# Designing a minibinder for the metal/formaldehyde-sensitive transcriptional repressor

The target is the metal/formaldehyde-sensitive transcriptional repressor.

Target sequence: MAHLTQDKSKLLARVRKIRGQVEALEKALAQDVECTALLTQVAAFRGAAQGLMVELLTEHLQHHVAAPDARGTREQAVEEVAAILKTYLK

Starting binder sequence: SAEEDFQKALDKLVSIFGEIIRLKDLDDNEGTVTFLTDAIDELNRMLSKATDPDVIQLLKLTISMSEELLQIVIDKMQ

Backbone model:
Amino acid sequence: MAHLTQDKSKLLARVRKIRGQVEALEKALAQDVECTALLTQVAAFRGAAQGLMVELLTEHLQHHVAAPDARGTREQAVEEVAAILKTYLK
Amino acid sequence: SAEEDFQKALDKLVSIFGEIIRLKDLDDNEGTVTFLTDAIDELNRMLSKATDPDVIQLLKLTISMSEELLQIVIDKMQ
Repeated sequence: MAHLTQDKSKLLARVRKIRGQVEALEKALAQDVECTALLTQVAAFRGAAQGLMVELLTEHLQHHVAAPDARGTREQAVEEVAAILKTYLK
Repeated sequence: SAEEDFQKALDKLVSIFGEIIRLKDLDDNEGTVTFLTDAIDELNRMLSKATDPDVIQLLKLTISMSEELLQIVIDKMQ
């Protein structure tokens, strides 16, 4: 639980940043904001979401591949990542 | 050390995942082929130097995953 608490703190920080970005985007759309400013905000949101996804899969790999007792689960963990990427690429 | 080599292999796996997501978001199939080709070459070089069984296993799994993904992108472009 302690290592999950530390990991959860990083994940929650990323989620809170994304929430703030969505709120800022909603406010900007309600105002007469330039299109380039909106595109910049959307790009930042996409980057933050990508960062969250990478962090989640990094935690998955750390838990199931890197842990001292993970030798028996390592193949399955990589296969799970591969399945996600295969779907994403198709 | 074996621990450092294992961490390098894991870091490479994570970087491949992140870069594939980025390239797909850009709809850059040619870039994805180039990236995966280069990544497989680097992974094979790391494998040729690896002596620790855990490092070897992780590298082989990562290479196999990367080769499957490369084939999917190549097939999609045809």

Every structure and binding effect described here is a computed prediction rather than a measurement.

## Around the target's C-terminal end

What happens with I72→V, which shortens a residue in the binder's third helix that rests against target K86 and K90? The variant is predicted to bind more tightly and becomes the working design, the baseline for the next step. Valine keeps the contact with K86 and lets go of K90, while binder F17 picks up target T58 and binder M65 picks up target V78. A smaller side chain here may let the helices settle more comfortably.

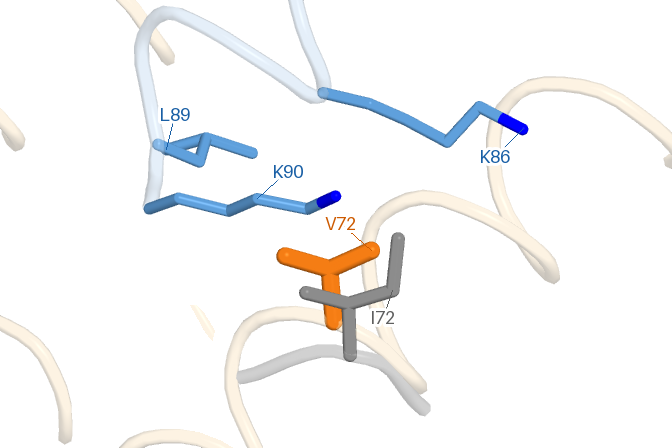
The binder's I72→V change, with the old side chain in gray, the new one in orange, and target K86, L89 and K90 in blue. The close-ups each come from a single predicted structure, whose polar contacts are dashed; a bond that most other predictions lack is treated as absent in the text.

How does the binder respond to L69→Y, replacing a leucine that lies against target L85, K86 and L89? Predicted binding is far weaker, and leucine stays. No reliable bound arrangement emerges, so there are no new contacts to inspect. Tyrosine's ring may be too large for the space.

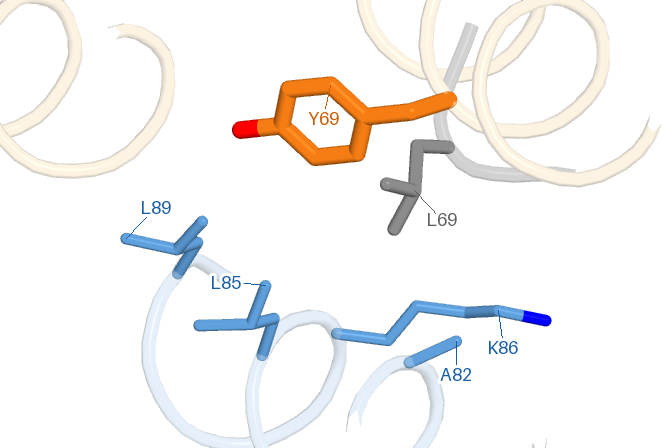
L69→Y beside target A82, L85, K86 and L89.

In the binder's first helix, I20 touches target L89, so what does I20→M do? This version is predicted to bind more weakly and is set aside. Methionine only grazes target L85 and L89, and among other shifts binder V73 loses its hold on L89. The long, flexible chain probably fills this spot less neatly than a compact, branched one.

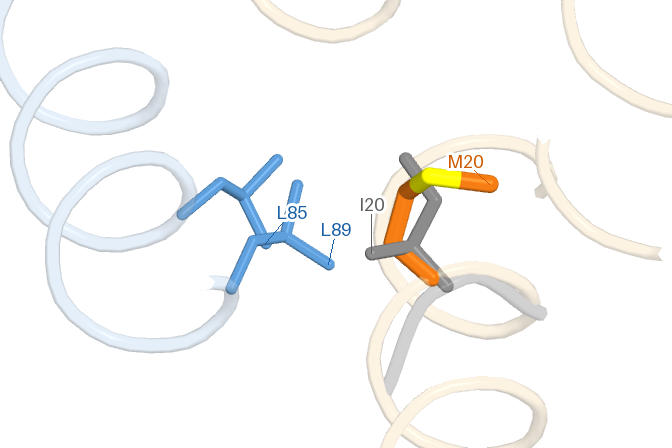
I20→M near target L85 and L89.

Binder D25 forms a salt bridge with target R46. What follows when D25→T removes its charge? Predicted binding is essentially unchanged, and the working design keeps aspartate. Threonine makes a hydrogen bond to target Q50 instead. Either one polar interaction compensates for the other, or neither contributes much.

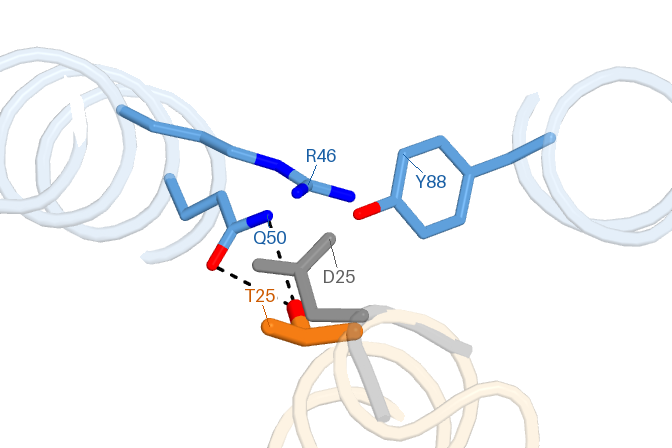
D25→T with target R46, Q50 and Y88.

What about L69→H, which offers target L85, K86 and L89 a smaller ring than tyrosine in place of the leucine they touch? The binder is predicted to bind far more weakly, so the change is dropped. Again the complex cannot be modelled with confidence. Both rings are flat and carry polar atoms, which suggests that the site prefers leucine's shape and purely hydrocarbon side chain.

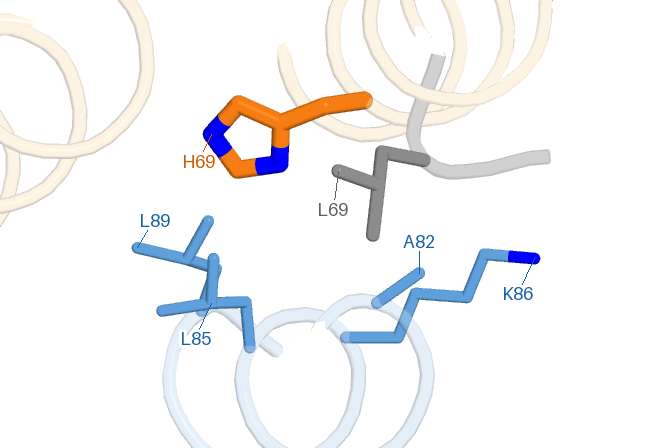
L69→H among target A82, L85, K86 and L89.

Binder K24 lies along target Y88 and L89. How does K24→F fare against these neighbours? It is predicted to bind more weakly, and lysine is retained. Phenylalanine touches the same residues, so the contacts do not explain the loss.

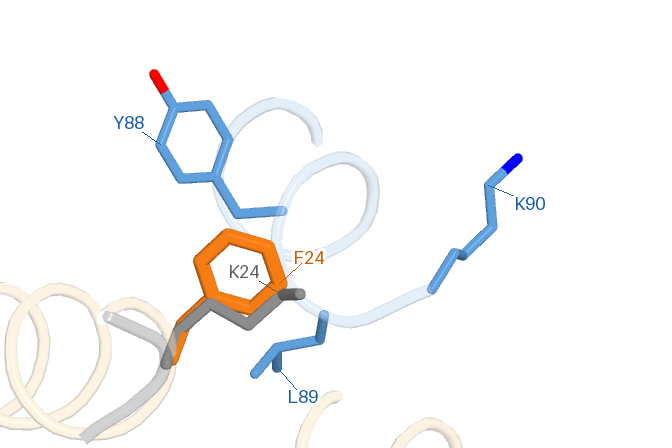
K24→F next to target Y88, L89 and K90.

## The hydrophobic middle and its borders

What comes of L13→Y, enlarging a binder leucine that meets target L61? Modelled binding weakens, leaving the working design as it is. Tyrosine keeps target L61 and reaches target V78 and V81, but binder L58 parts from target V65. The ring may gain its extra reach by disturbing the fit nearby, a reminder that touching more residues need not help.

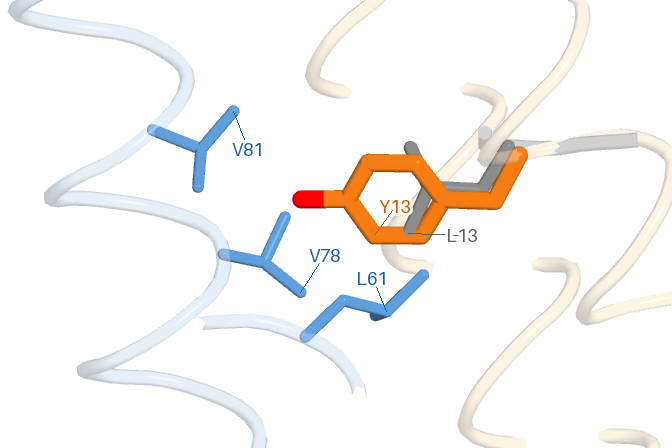
L13→Y facing target L61, V78 and V81.

What if I21→E and L61→F arrive together? Binder I21 sits against target Q50, M53, L85 and Y88, and binder L61 against target R74, E75 and V78. The pair is predicted to bind far more weakly and is not kept. Glutamate loses target L85, while phenylalanine retains the partners leucine had. A charge in largely nonpolar surroundings is a plausible cause, since it must give up favorable contact with water, but neither change is tested alone.

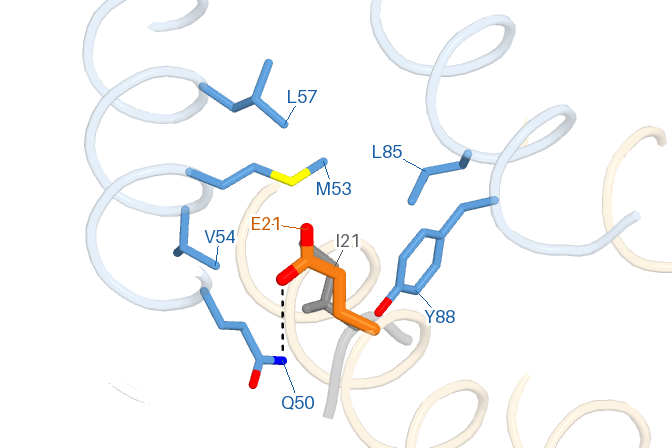
I21→E surrounded by target Q50, M53, V54, L57, L85 and Y88.

Binder V72 touches target K86, so how does the much larger side chain of V72→W compare? The prediction is weaker binding, and valine stays. Tryptophan spreads across target K86, L89 and K90, while binder L69 loses target L89 and binder F17 loses target T58. With valine also ahead of isoleucine, the likely lesson is that bulk here interferes with packing elsewhere.

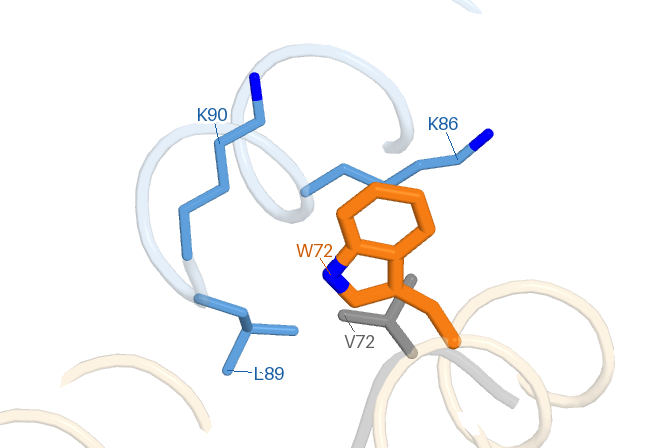
V72→W alongside target K86, L89 and K90.

## The ends and flank of the binder's first helix

What does F6→E do where the binder's phenylalanine leans on target V65 and R74? The variant is predicted to bind more weakly and is discarded. Glutamate forms a salt bridge with R74, but the V65 contact disappears, as does the hydrogen bond from binder Q57 to R74. The new charge pair apparently does not repay what it displaces.

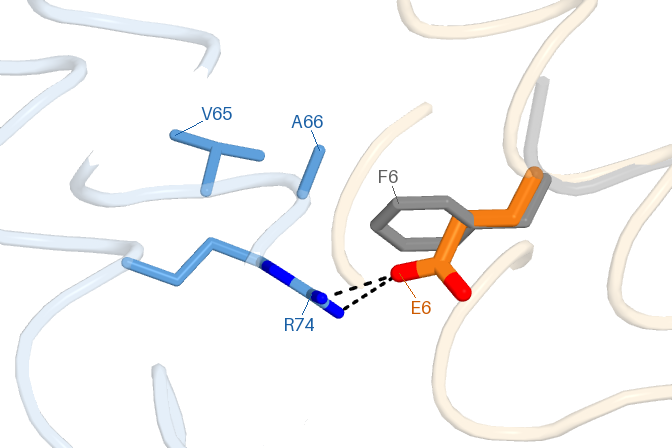
F6→E near target V65, A66 and R74.

And D25→G, which removes the binder side chain that forms the salt bridge with target R46? This one is predicted to bind more tightly, so glycine joins V72 in the working design. The position now hydrogen bonds to R46 through its backbone. Glycine's flexibility may ease that contact at the end of the helix. Together with the neutral threonine result, this suggests that the salt bridge is dispensable.

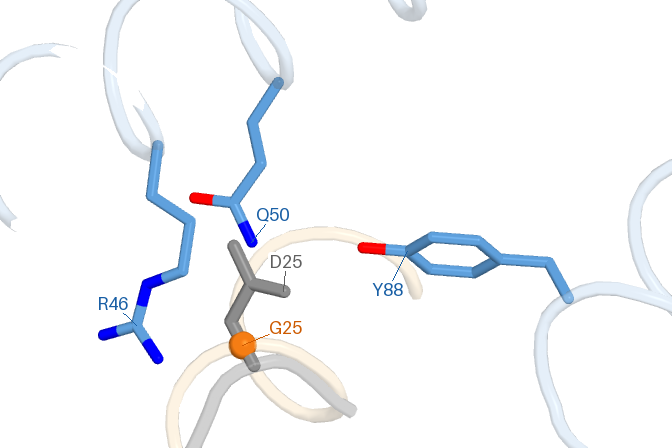
D25→G beside target R46, Q50 and Y88.

Binder V14 touches target T58. Does V14→F alter the picture? Predicted binding stays about level, and valine remains. The ring meets target L61 and Q62 instead, while binder F17 loses target L85 and binder L58 loses target V65. The gains and losses may simply cancel.

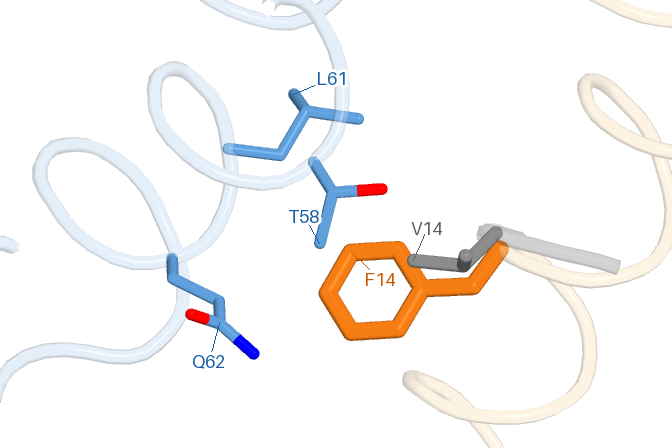
V14→F with target T58, L61 and Q62.

## Between target L61 and K90

How do L13→V and K76→D act in combination? Binder L13 contacts target L61, while binder K76 hydrogen bonds to the backbone of target L89 and rests against target K90. The result is predicted to bind far more weakly, and both changes are dropped. Each new side chain only brushes the old partners, and binder F17 trades target V54, L57 and T58 for V81. Valine may be too short, and aspartate cannot donate lysine's hydrogen bond, but this step cannot divide the loss between them.

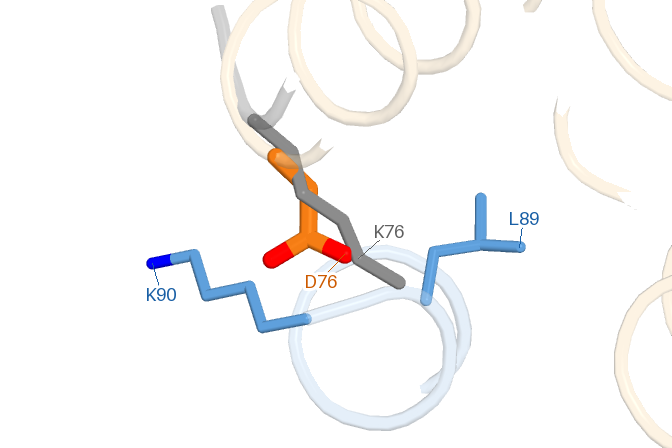
K76→D next to target L89 and K90.

What happens with K76→I alone, putting a nonpolar residue where lysine meets the target's L89 backbone and K90? There is no appreciable difference in predicted binding, so lysine stays. Isoleucine still touches K90, binder V72 now reaches it too, and binder K24 supplies a hydrogen bond to the L89 backbone. The lysine at 76 therefore looks replaceable, perhaps because other residues can cover for it.

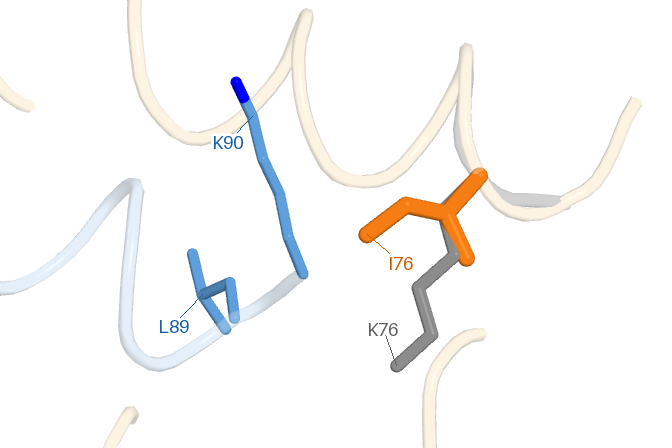
K76→I facing target L89 and K90.

What is the effect of F17→V together with I20→V? Binder F17 spans target V54, L57, T58, L61 and L85, and binder I20 touches target L89. The double variant is predicted to bind more tightly and becomes the working design. V17 retains target L57 and L85, V20 keeps L89, and binder L10 gains a contact with target V65. Smaller side chains may let the first helix seat better along its length, although neither change can take the credit alone.

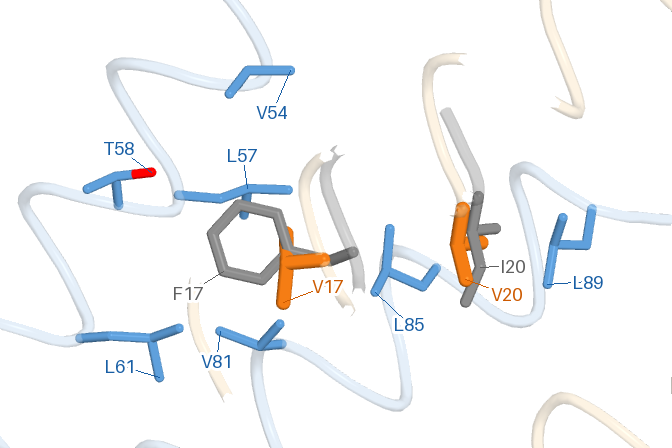
F17→V and I20→V opposite target V54, L57, T58, L61, V81, L85 and L89.

## Near target R46, R74 and K86

Where do G25→I and L69→D lead? Binder G25 makes its backbone hydrogen bond to target R46, and binder L69 nestles against target L85, K86 and L89. Binding is predicted to be far weaker, and neither change is carried forward. Isoleucine preserves the hydrogen bond and adds packing against target R46 and Q50, while aspartate stays beside L85 and L89 but loses K86. A charge between leucines is the likelier culprit, given the other results at binder position 69, though the pairing leaves that unproven.

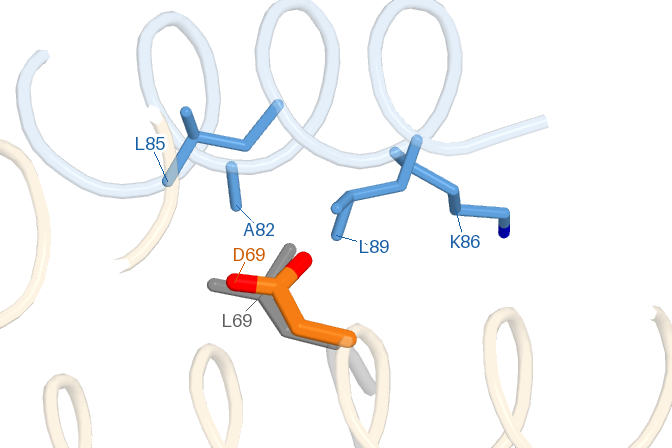
L69→D among target A82, L85, K86 and L89.

How does F6→M compare with the binder phenylalanine that touches target V65 and R74? The two are predicted to bind about equally well, and phenylalanine is kept. Methionine makes only glancing contact with R74, and binder L58 takes over from binder Q57 in packing against that arginine. The ring seems unnecessary, so glutamate's earlier penalty may owe more to its charge.

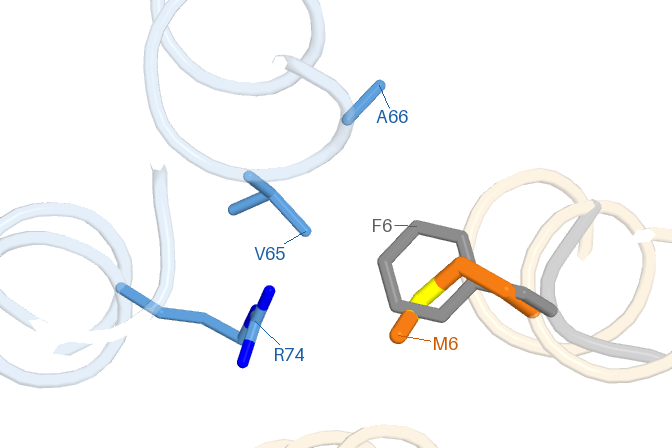
F6→M beside target V65, A66 and R74.

What do G25→Y and V72→W do together, with binder G25 hydrogen bonded to target R46 and binder V72 now touching target K86 and L89? The combination is predicted to bind more weakly, and the working design stands. Tyrosine keeps the backbone bond and lies against target R46 and Q50. Tryptophan extends to target K90, but binder L69 and V73 both lose target L89. This echoes the apparent crowding from tryptophan alone and leaves tyrosine's own effect uncertain.

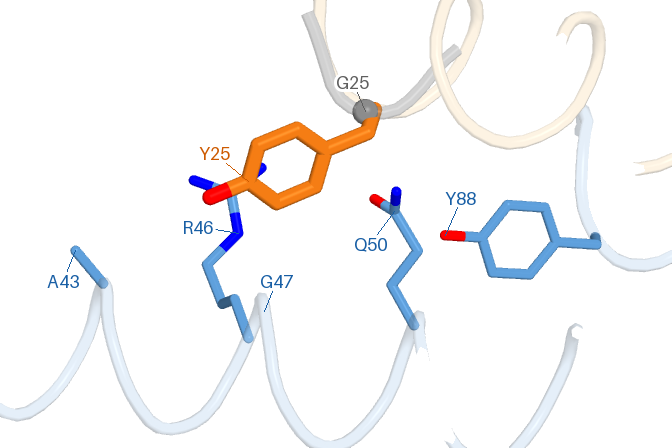
G25→Y near target A43, R46, G47, Q50 and Y88.

## The interface as a whole

The best design in the series carries F17→V, I20→V, D25→G and I72→V. It is predicted to bind far more tightly than the starting binder, and its interface is modelled with confidence.

Its sequence: SAEEDFQKALDKLVSIVGEVIRLKGLDDNEGTVTFLTDAIDELNRMLSKATDPDVIQLLKLTISMSEELLQVVIDKMQ

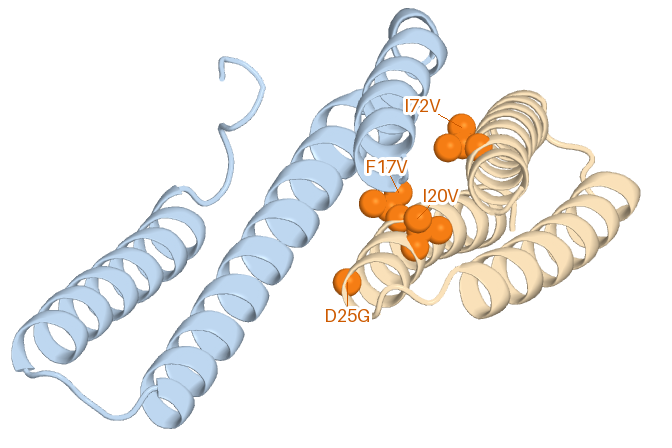
The whole final complex, with the target in pale blue, the binder in pale orange, and side chains that differ from the start as orange spheres.

The predictions favor compact, nonpolar side chains around target L85 and L89. Binder L69 looks especially demanding, since tyrosine and histidine each weaken modelled binding greatly, as does a pair of changes that includes aspartate. Valine is the best residue tried at binder position 72, and valines at 17 and 20 are favored as a pair. Binder L13, I21 and L61 are best left in place, though the evidence for the last two comes from a joint change.

At the edges, the predictions favor glycine at binder position 25, with its backbone bonded to target R46, and lysine over phenylalanine at 24. Binder position 6 accepts phenylalanine or methionine, 14 accepts valine or phenylalanine, and 76 accepts lysine or isoleucine. The modelled interface also has salt bridges from binder D54 to target R71 and R74 and from binder E68 to target K86, although no step tests their worth.

The predictions argue against large rings at binder positions 13, 69 and 72, methionine at 20, and acidic residues in place of hydrophobic contacts. On this target they favor modest side chains that let both contacting helices fit, even where a larger residue would touch more of the surface.